# Mutating a nanobody against the flagellar brake protein YcgR

The target was the flagellar brake protein YcgR from Thauera aminoaromatica.

Target sequence: MAELSTPSPASPAPLDGGRGDELEKFTLRGARQILQLLQDLITHRGLITAHTGGGHSFMTAVLKVDEERGRVVLDPSPDPQANRRALAAPRLTCVTQLDGIRIQFPLVGLGEGQDKGRPALFAPLPAEMLRLQRREFYRLQVPLAHELSCLLKAEDLARKPVEVSARVIDIGAGGVAVVVPTGAAEFVIGGTLPACRLALPDGEPIELDLEVRNLNRQTQRNGTEQLRVGLRFAALPRAADTRIQRYIFKTERALNAKARGGL

Starting nanobody, numbered sequentially along the chain: QVQLVESGGGMVQPGGSLRLSCAASGFTFSTYAMSWVRRAPGKGPEWVSTISPLGGSTSYADSVKGRFTISRDNAKNTLYLQMNSLKPEDTALYYCARDLHYWDSGTFDIWGQGTQVTVSS

Structure prediction before any mutation:
């Protein structure tokens, strides 16, 4: 089993393109909205990760928006190989974050050139830009010390009711990921687990319905096998949503304080 | 708070080389274009070179093109100017400057104190 890697402070990966209809409500298509968002990236000096395919990416920035010619001007990479991959790619998937807002947009027709003796990359303005509030994409990695758990009302192999107490490993606005021992229950992608109970540290457990979205078998270093279950909140009451967001906010603040604590 | 500190200047004979450094602090260095500007005795400021925020685009004044190389190390928050084939005309106080608008005419809001370069026999 490959060692679980801790992500470095690395470039954000693009969202799955196959989720296009789920993300449509966050997609900007108006020319004025697109121009304004690109100008905001310039004004706030947003750094962009440009994905070229095959797992390759490079850092860039929008240097200028040329409204008259309908194009964006990007900072080339100091690595010539990254520039060659970008120019050969049928599209770039550009990902950035500005003040907690995730921004993602495609660029097609990338070319290189110069303006006033200054090398740059050029592309037509994107036809669309995805703009997500942090809550729509963020997943907090739950500290082990919190012992956050979710009581799952599931079924065993014989289709009999079973309750499984599952450790929550990440939590976001749309759901949780949990781990259970292999064989503790049968989970079916698309299946619904009604009346589960999410135990937050502050207050009573939250009753909620969960939908199984993904299953991954995992083997820990000690040889113990477990199942990672991705669960979506099927119908989350506003009060429960508020409590989850409060937990995420407080925990993130505490983790950031510890990261700085060594005064 | 925001600070630019140049170093690496000195006296050198014509044809010699020097490497200038500029240490930046108090701001997010990698999001700004950076420039070198020089001031020769009795003359006004002369733009020398500019580098884009991520380092992929550079430009030079005609008087230094082919002899000077601007570079940056964003991990170390440091700007460099490698000066080769130095001439007496390159004698000047060299400033590191933060450039607000890479693509437009330079607008420099923060400057260092400068480092002296003297090229003489």
């Amino acid at each position: 089993m490959a060692e679980l890697s801790t992500p470095s402070p690395a470039s954000p990966a693009p969202l799955d393109g196959g989720r296009g209809d789920e993300l449509e409500k966050f997609t900007l298509r108006g020319a004025r909205q697109i121009l304004q968002l690109l100008q905001d990236l310039i004004t706030h000096r947003g750094l962009i990760t440009a994905h070229t395919g095959g797992g390759h990416s490079f850092m860039t920035a929008v240097l200028k928006v040329d409204e008259e010619r309908g194009r964006v001007v990007l900072d080339p990479s100091p690595d010539p190989q990254a520039n060659r991959r970008a120019l050969a790619a049928p599209r770039l998937t550009c990902v950035t974050q500005l003040d907690g807002i995730r921004i993602q947009f495609p660029l097609v027709g990338l070319g290189e050139g110069q303006d006033k003796g200054r090398p740059a990359l050029f592309a037509p303005l994107p036809a669309e830009m995805l703009r997500l509030q942090r809550r729509e994409f963020y997943r907090l990695q739950v500290p082990l010390a919190h012992e956050l758990s979710c009581l799952l009302k599931a079924e065993d192999l014989a289709r009999k009711p079973v309750e499984v107490s599952a450790r929550v490993i990440d939590i976001g606005a749309g759901g949780v990921a949990v781990v259970v021992p292999t064989g503790a229950a049968e989970f079916v992608i698309g299946g619904t687990l009604p009346a589960c109970r999410l135990a937050l540290p502050d207050g009573e457990p939250i009753e909620l319905d969960l939908e199984v979205r993904n299953l991954n078998r995992q083997t820990q270093r000690n040889g113990t096998e477990q199942l990672r279950v991705g669960l979506r909140f099927a119908a989350l009451p506003r009060a429960a949503d508020t409590r989850i967001q409060r937990y995420i906010f407080k925990t993130e603040r505490a983790l950031n304080a510890k990261a700085r604590g060594g005064l | 708070q925001v600070q630019l500190v140049e170093s690496g200047g000195g006296m050198v004979q014509p044809g010699g080389s020097l490497r200038l450094s500029c240490a930046a602090s108090g701001f997010t260095f990698s999001t700004y274009a950076m420039s070198w500007v020089r001031r020769a005795p009795g003359k006004g400021p002369e733009w020398v070179s500019t580098i884009s925020p991520l380092g992929g685009s550079t430009s030079y004044a005609d008087s230094v093109k082919g002899r000077f190389t601007i570079s940056r190390d964003n991990a170390k928050n440091t700007l460099y100017l490698q000066m080769n084939s130095l001439k007496p005309e390159d004698t000047a106080l060299y400033y590191c400057a933060r450039d607000l608008h890479y693509w437009d005419s330079g607008t420099f809001d923060i400057w260092g104190q400068g480092t002296q370069v003297t090229v003489s026999s």

All structures and binding effects described here were computed, not measured.

## Step 1: S52K+G55Y+G56Y+Y102Q+W103N

With S52K+G55Y+G56Y+Y102Q+W103N, predicted binding was far weaker than for the starting nanobody, which remained the reference. In the binder's CDR2, S52 had hydrogen-bonded to target D75, with G55 and G56 skimming the same target loop. In CDR3, Y102 and W103 had both rested against target L63 and R118.

The mutant could not be placed reliably. Crowding in CDR2 and loss of aromatic surface in CDR3 were both plausible causes, but could not be separated.

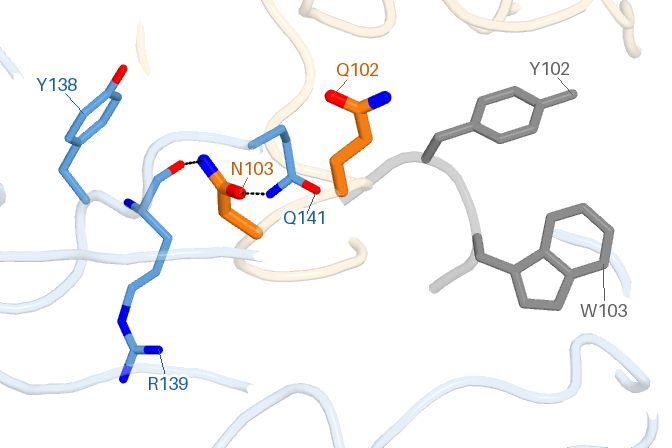
W103N and Y102Q near target Y138, R139 and Q141, with the old binder overlaid on the new pose, old side chains gray, new ones orange and target residues blue. These views use one predicted model apiece and draw its polar contacts as dashes; only those that persist from model to model count as bonds in the text.

## Step 2: S52K+L54F+D104Y

Predicted affinity decreased sharply with S52K+L54F+D104Y, and the reference stood. Binder L54 had nestled against target L47, M59 and T60 while making a backbone hydrogen bond to D75; binder D104 had only grazed target R118. No dependable pose emerged. Since S52K also featured in step 1, a long lysine may not have fitted where serine met target D75, despite the complementary charge, though it was never tested alone.

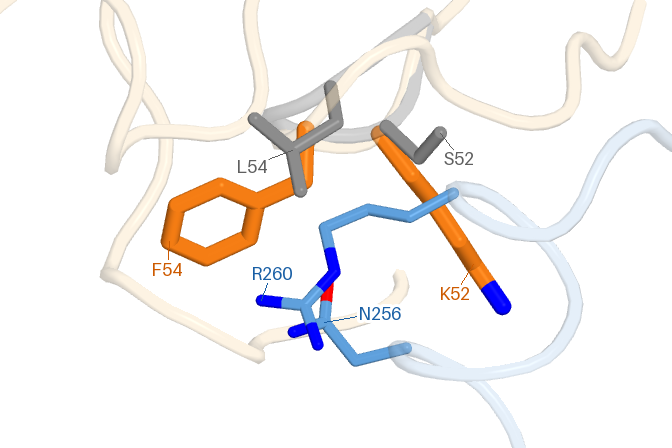
L54F and S52K with target N256 and R260, the old binder superimposed on the new pose.

## Step 3: A33I+H101D

A33I+H101D ranked far lower and was dropped. Neither binder residue had made a persistent target contact, and the mutant's placement was uncertain, so contacts did not explain the loss. The added bulk or charge may have disturbed the binding loops indirectly.

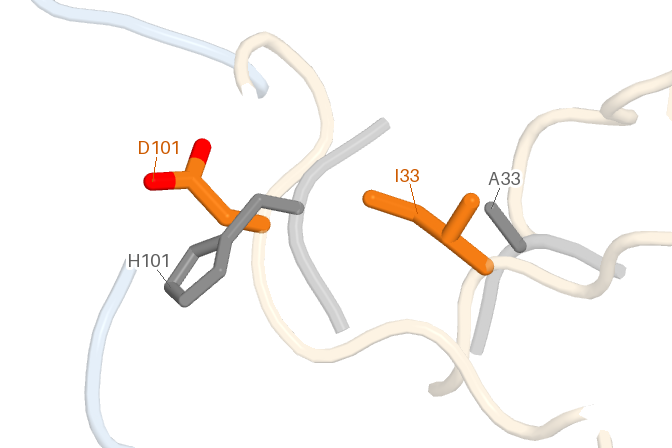
H101D and A33I, with no target residue near enough to draw.

## Step 4: L100V+H101T+W103L+D104E+T107K

The modelled interface improved slightly with L100V+H101T+W103L+D104E+T107K, and this CDR3 variant became the reference. V100 kept the backbone hydrogen bond to target R45. L103 still met target L63 and K64 but gave up tryptophan's reach to V73, D115, R118 and A120. Binder E104 brushed target K116, while T101 and K107 had no regular partner.

The contacts offered no clear source for the gain, although the large indole at 103 was evidently dispensable in this combination.

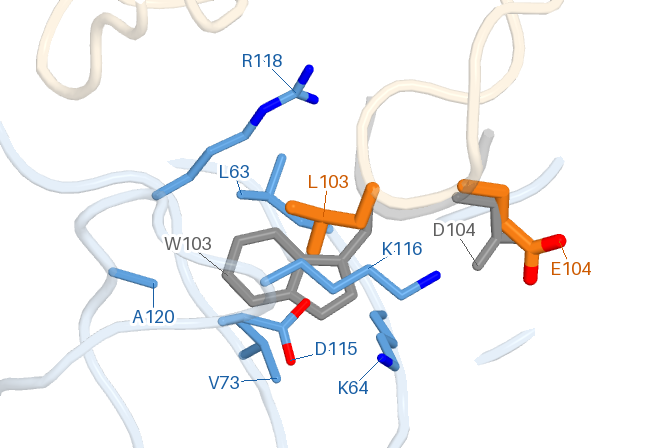
W103L and D104E among target L63, K64, V73, D115, K116, R118 and A120.

## Step 5: T31D

T31D alone made predicted binding much weaker and was not kept. In CDR1, T31 had lain against target R45 and L47; with aspartate there, the binder found no convincing pose. An acid beside an arginine might look attractive, but threonine's methyl group probably suited the leucine and the arginine's aliphatic stem, where a carboxylate would be costly to desolvate.

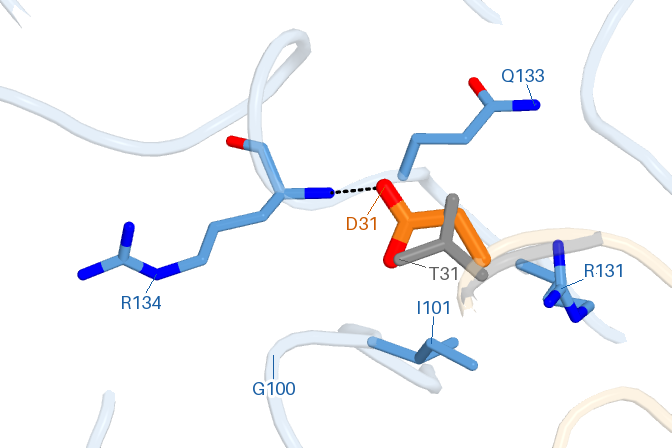
T31D with target G100, I101, R131, Q133 and R134, the old binder overlaid on the new pose.

## Step 6: E104D

The reversion E104D left predicted affinity essentially unchanged, so E104 stayed. The shorter acid turned a glancing contact with target K116 into a salt bridge, and binder G56 gained a backbone hydrogen bond with target P76. Framework R19 and S71 also met target A2 and L4. These additions brought no net benefit, perhaps because water competes well for peripheral polar contacts.

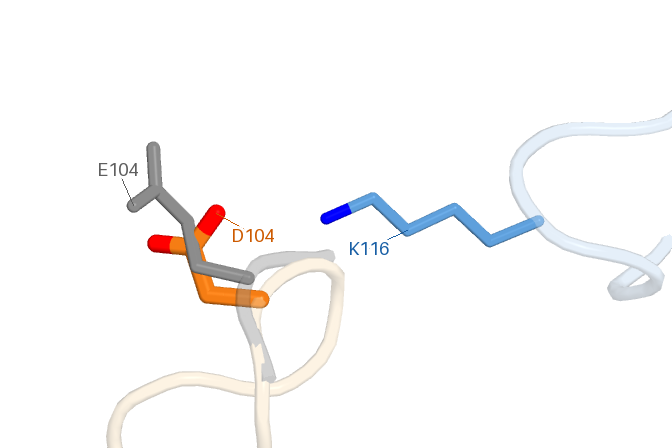
E104D beside target K116.

## Step 7: T50Y

T50Y ranked about level with the reference and was not adopted. Like threonine, tyrosine at this CDR2 position leaned on target R118. Binder Y102 gained contact with target K64 and V73 and a hydrogen bond to D115. However, hydrogen bonds from binder S59 and Y102 to target R118, and from V100 to target R45, disappeared. Gains and losses apparently cancelled.

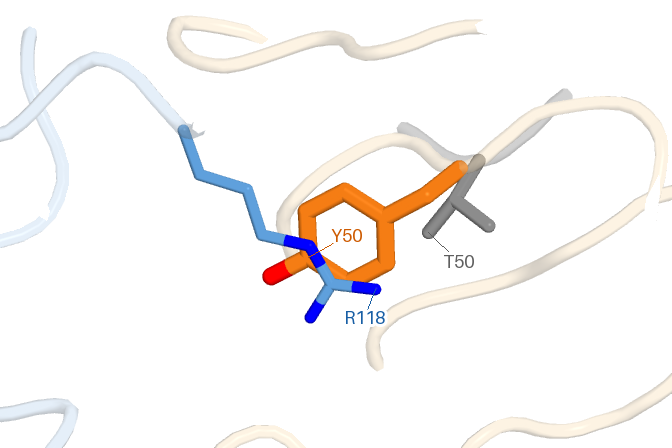
T50Y beside target R118.

## Step 8: S30R+T50Y

Predicted affinity increased with S30R+T50Y, and both mutations were carried forward. Where S30 in CDR1 had scarcely reached target L47, arginine lay against it, presumably through its long aliphatic segment. Y50 again met target R118. Binder Y102 traded its R118 contacts for target K64, V73 and D115, while L103 lost target L63.

Because T50Y alone had been neutral, the comparison pointed to S30R as the source of the gain, at least in the presence of Y50.

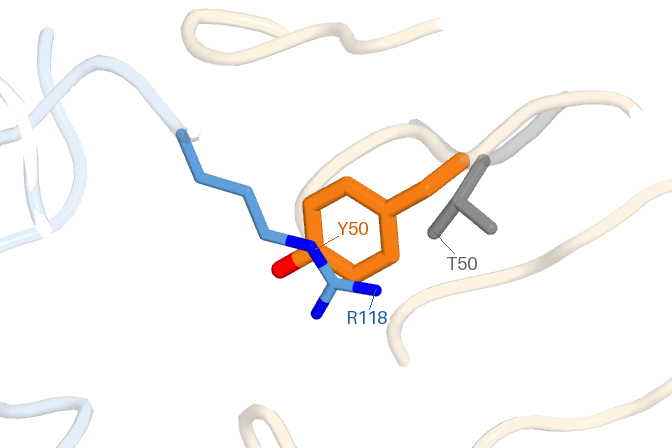
The T50Y mutation of this pair, with target R118.

## Step 9: S57D

The modelled interface deteriorated severely with S57D, which was discarded. In CDR2, S57 had sat against target P119 and hydrogen-bonded to its backbone; the mutant had no trustworthy pose. A serine hydroxyl can donate a hydrogen bond to a backbone carbonyl, whereas a charged aspartate cannot, so the mutation probably replaced a good polar match with a repulsive one.

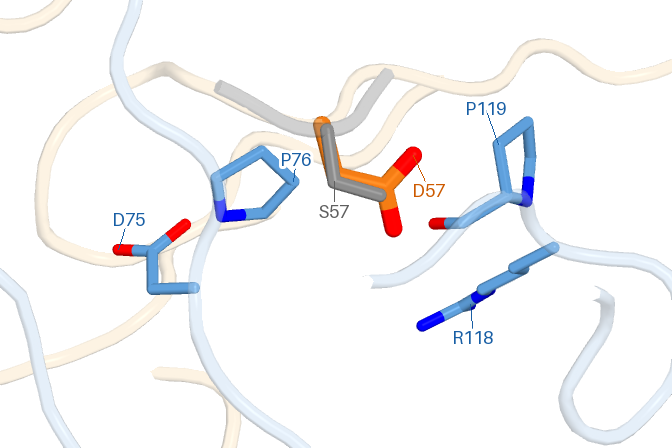
S57D with target D75, P76, R118 and P119.

## Step 10: D99E

D99E gave stronger predicted binding and entered the reference. Aspartate at this CDR3 position had only just reached target R118, whereas glutamate formed a salt bridge with it. As the charge was unchanged, the extra methylene most likely supplied the length needed to pair the carboxylate with the guanidinium group.

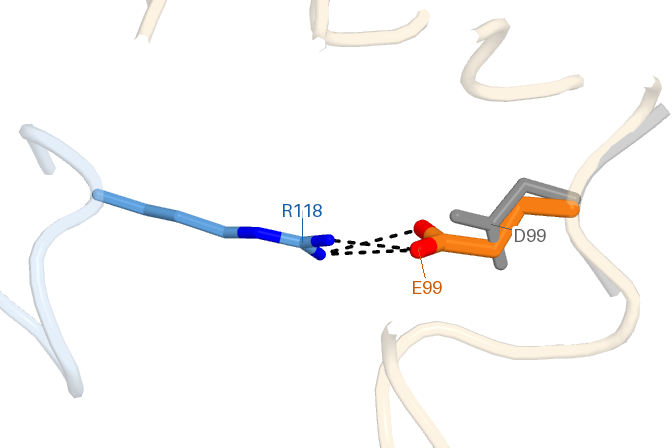
D99E beside target R118.

## Step 11: V100I

V100I made no appreciable difference to predicted binding, and valine was retained. Both residues made the backbone hydrogen bond to target R45, as the original leucine had. A main-chain interaction would be expected to tolerate an exchange between similar aliphatic side chains.

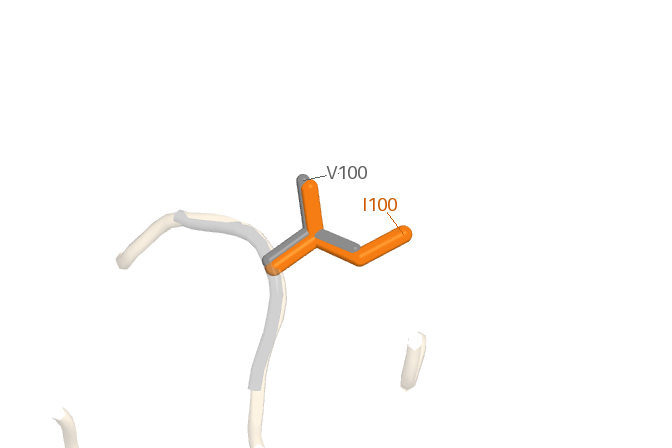
V100I, with no target residue close enough to show.

## Step 12: Y32W+Y102A

With Y32W+Y102A, the ranking hardly moved and the reference held. Binder W32 lay against target R45 as tyrosine had. A102 kept target L63 and made a backbone hydrogen bond to R118, but lost the ring's wider packing and the hydrogen bond to D115. Neighbouring L103 picked up target L63 and V73, which may have compensated, as might the larger ring at 32.

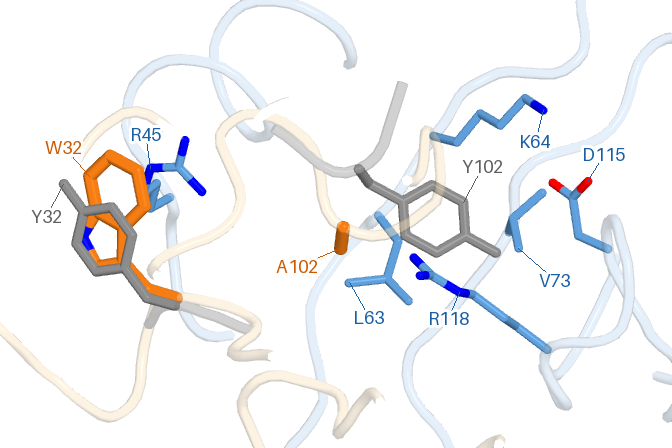
Y102A and Y32W with target R45, L63, K64, V73, D115 and R118.

## Step 13: V100I+L103W

Predicted affinity stayed about the same with V100I+L103W, so neither mutation was kept. I100 preserved the backbone bond to target R45, and the restored tryptophan touched target I42 as well as K64. Binder L54 added packing against target D75, and Y102 regained its backbone bond to target R118. As in step 4, the larger side chain at 103 seemed to offer no advantage.

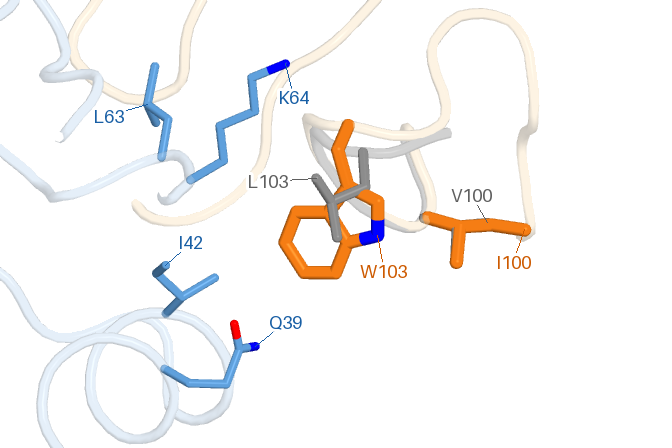
L103W and V100I with target Q39, I42, L63 and K64.

## Step 14: Y102L+E104D

Y102L+E104D ranked lower than the reference and was set aside. L102 kept target L63 but exchanged K64, D115 and R118 for I42 and R45, losing the hydrogen bond to D115. Binder D104, replacing a glutamate that had no lasting contact, formed a salt bridge with target K64 but also approached the like-charged D115. Binder S59 gained contacts with target R118, and L103 with target L63.

Both E104D and removal of the Y102 ring had been tolerated in other backgrounds. The loss might therefore have reflected leucine specifically, or charge repulsion arising in this combination.

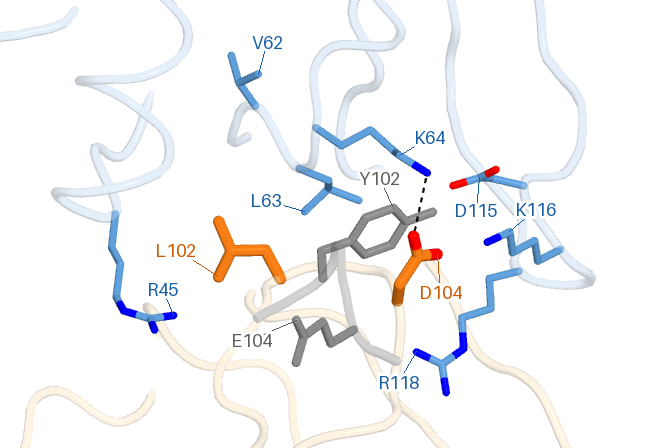
Y102L and E104D with target R45, V62, L63, K64, D115, K116 and R118.

## The best design and what the target favors

The best design was the reference from step 10, which carried S30R+T50Y+D99E+L100V+H101T+W103L+D104E+T107K. It ranked far higher than the start, and its interface was predicted with confidence.

Final sequence: QVQLVESGGGMVQPGGSLRLSCAASGFTFRTYAMSWVRRAPGKGPEWVSYISPLGGSTSYADSVKGRFTISRDNAKNTLYLQMNSLKPEDTALYYCAREVTYLESGKFDIWGQGTQVTVSS

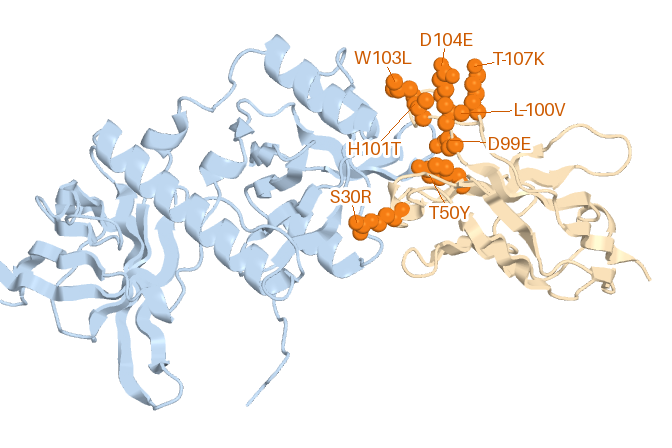
The final complex, with the target pale blue, the binder pale orange and side chains that differ from the start shown as orange spheres.

In CDR1, the predictions favored packing against target R45 and L47, using a long arginine at 30, threonine at 31 and an aromatic ring at 32. In CDR2, they favored keeping small hydroxyl side chains at 52 and 57 for target D75 and the P119 backbone, with P53 and L54 covering target L47, M59, T60 and L63. Target R118 was best served by glutamate at 99, with Y50 alongside.

Elsewhere in CDR3, position 100 contributed through its backbone and accepted similar aliphatic residues. Y102 and L103 covered the patch around target L63, K64 and D115, where extra bulk at 103 brought no predicted gain.

The clearest things to avoid were aspartates at 31 and 57. The predictions also disfavored the combinations containing bulkier residues at 52 and 54–56, as well as A33I+H101D and Y102L+E104D, although no single mutation in those sets could be blamed.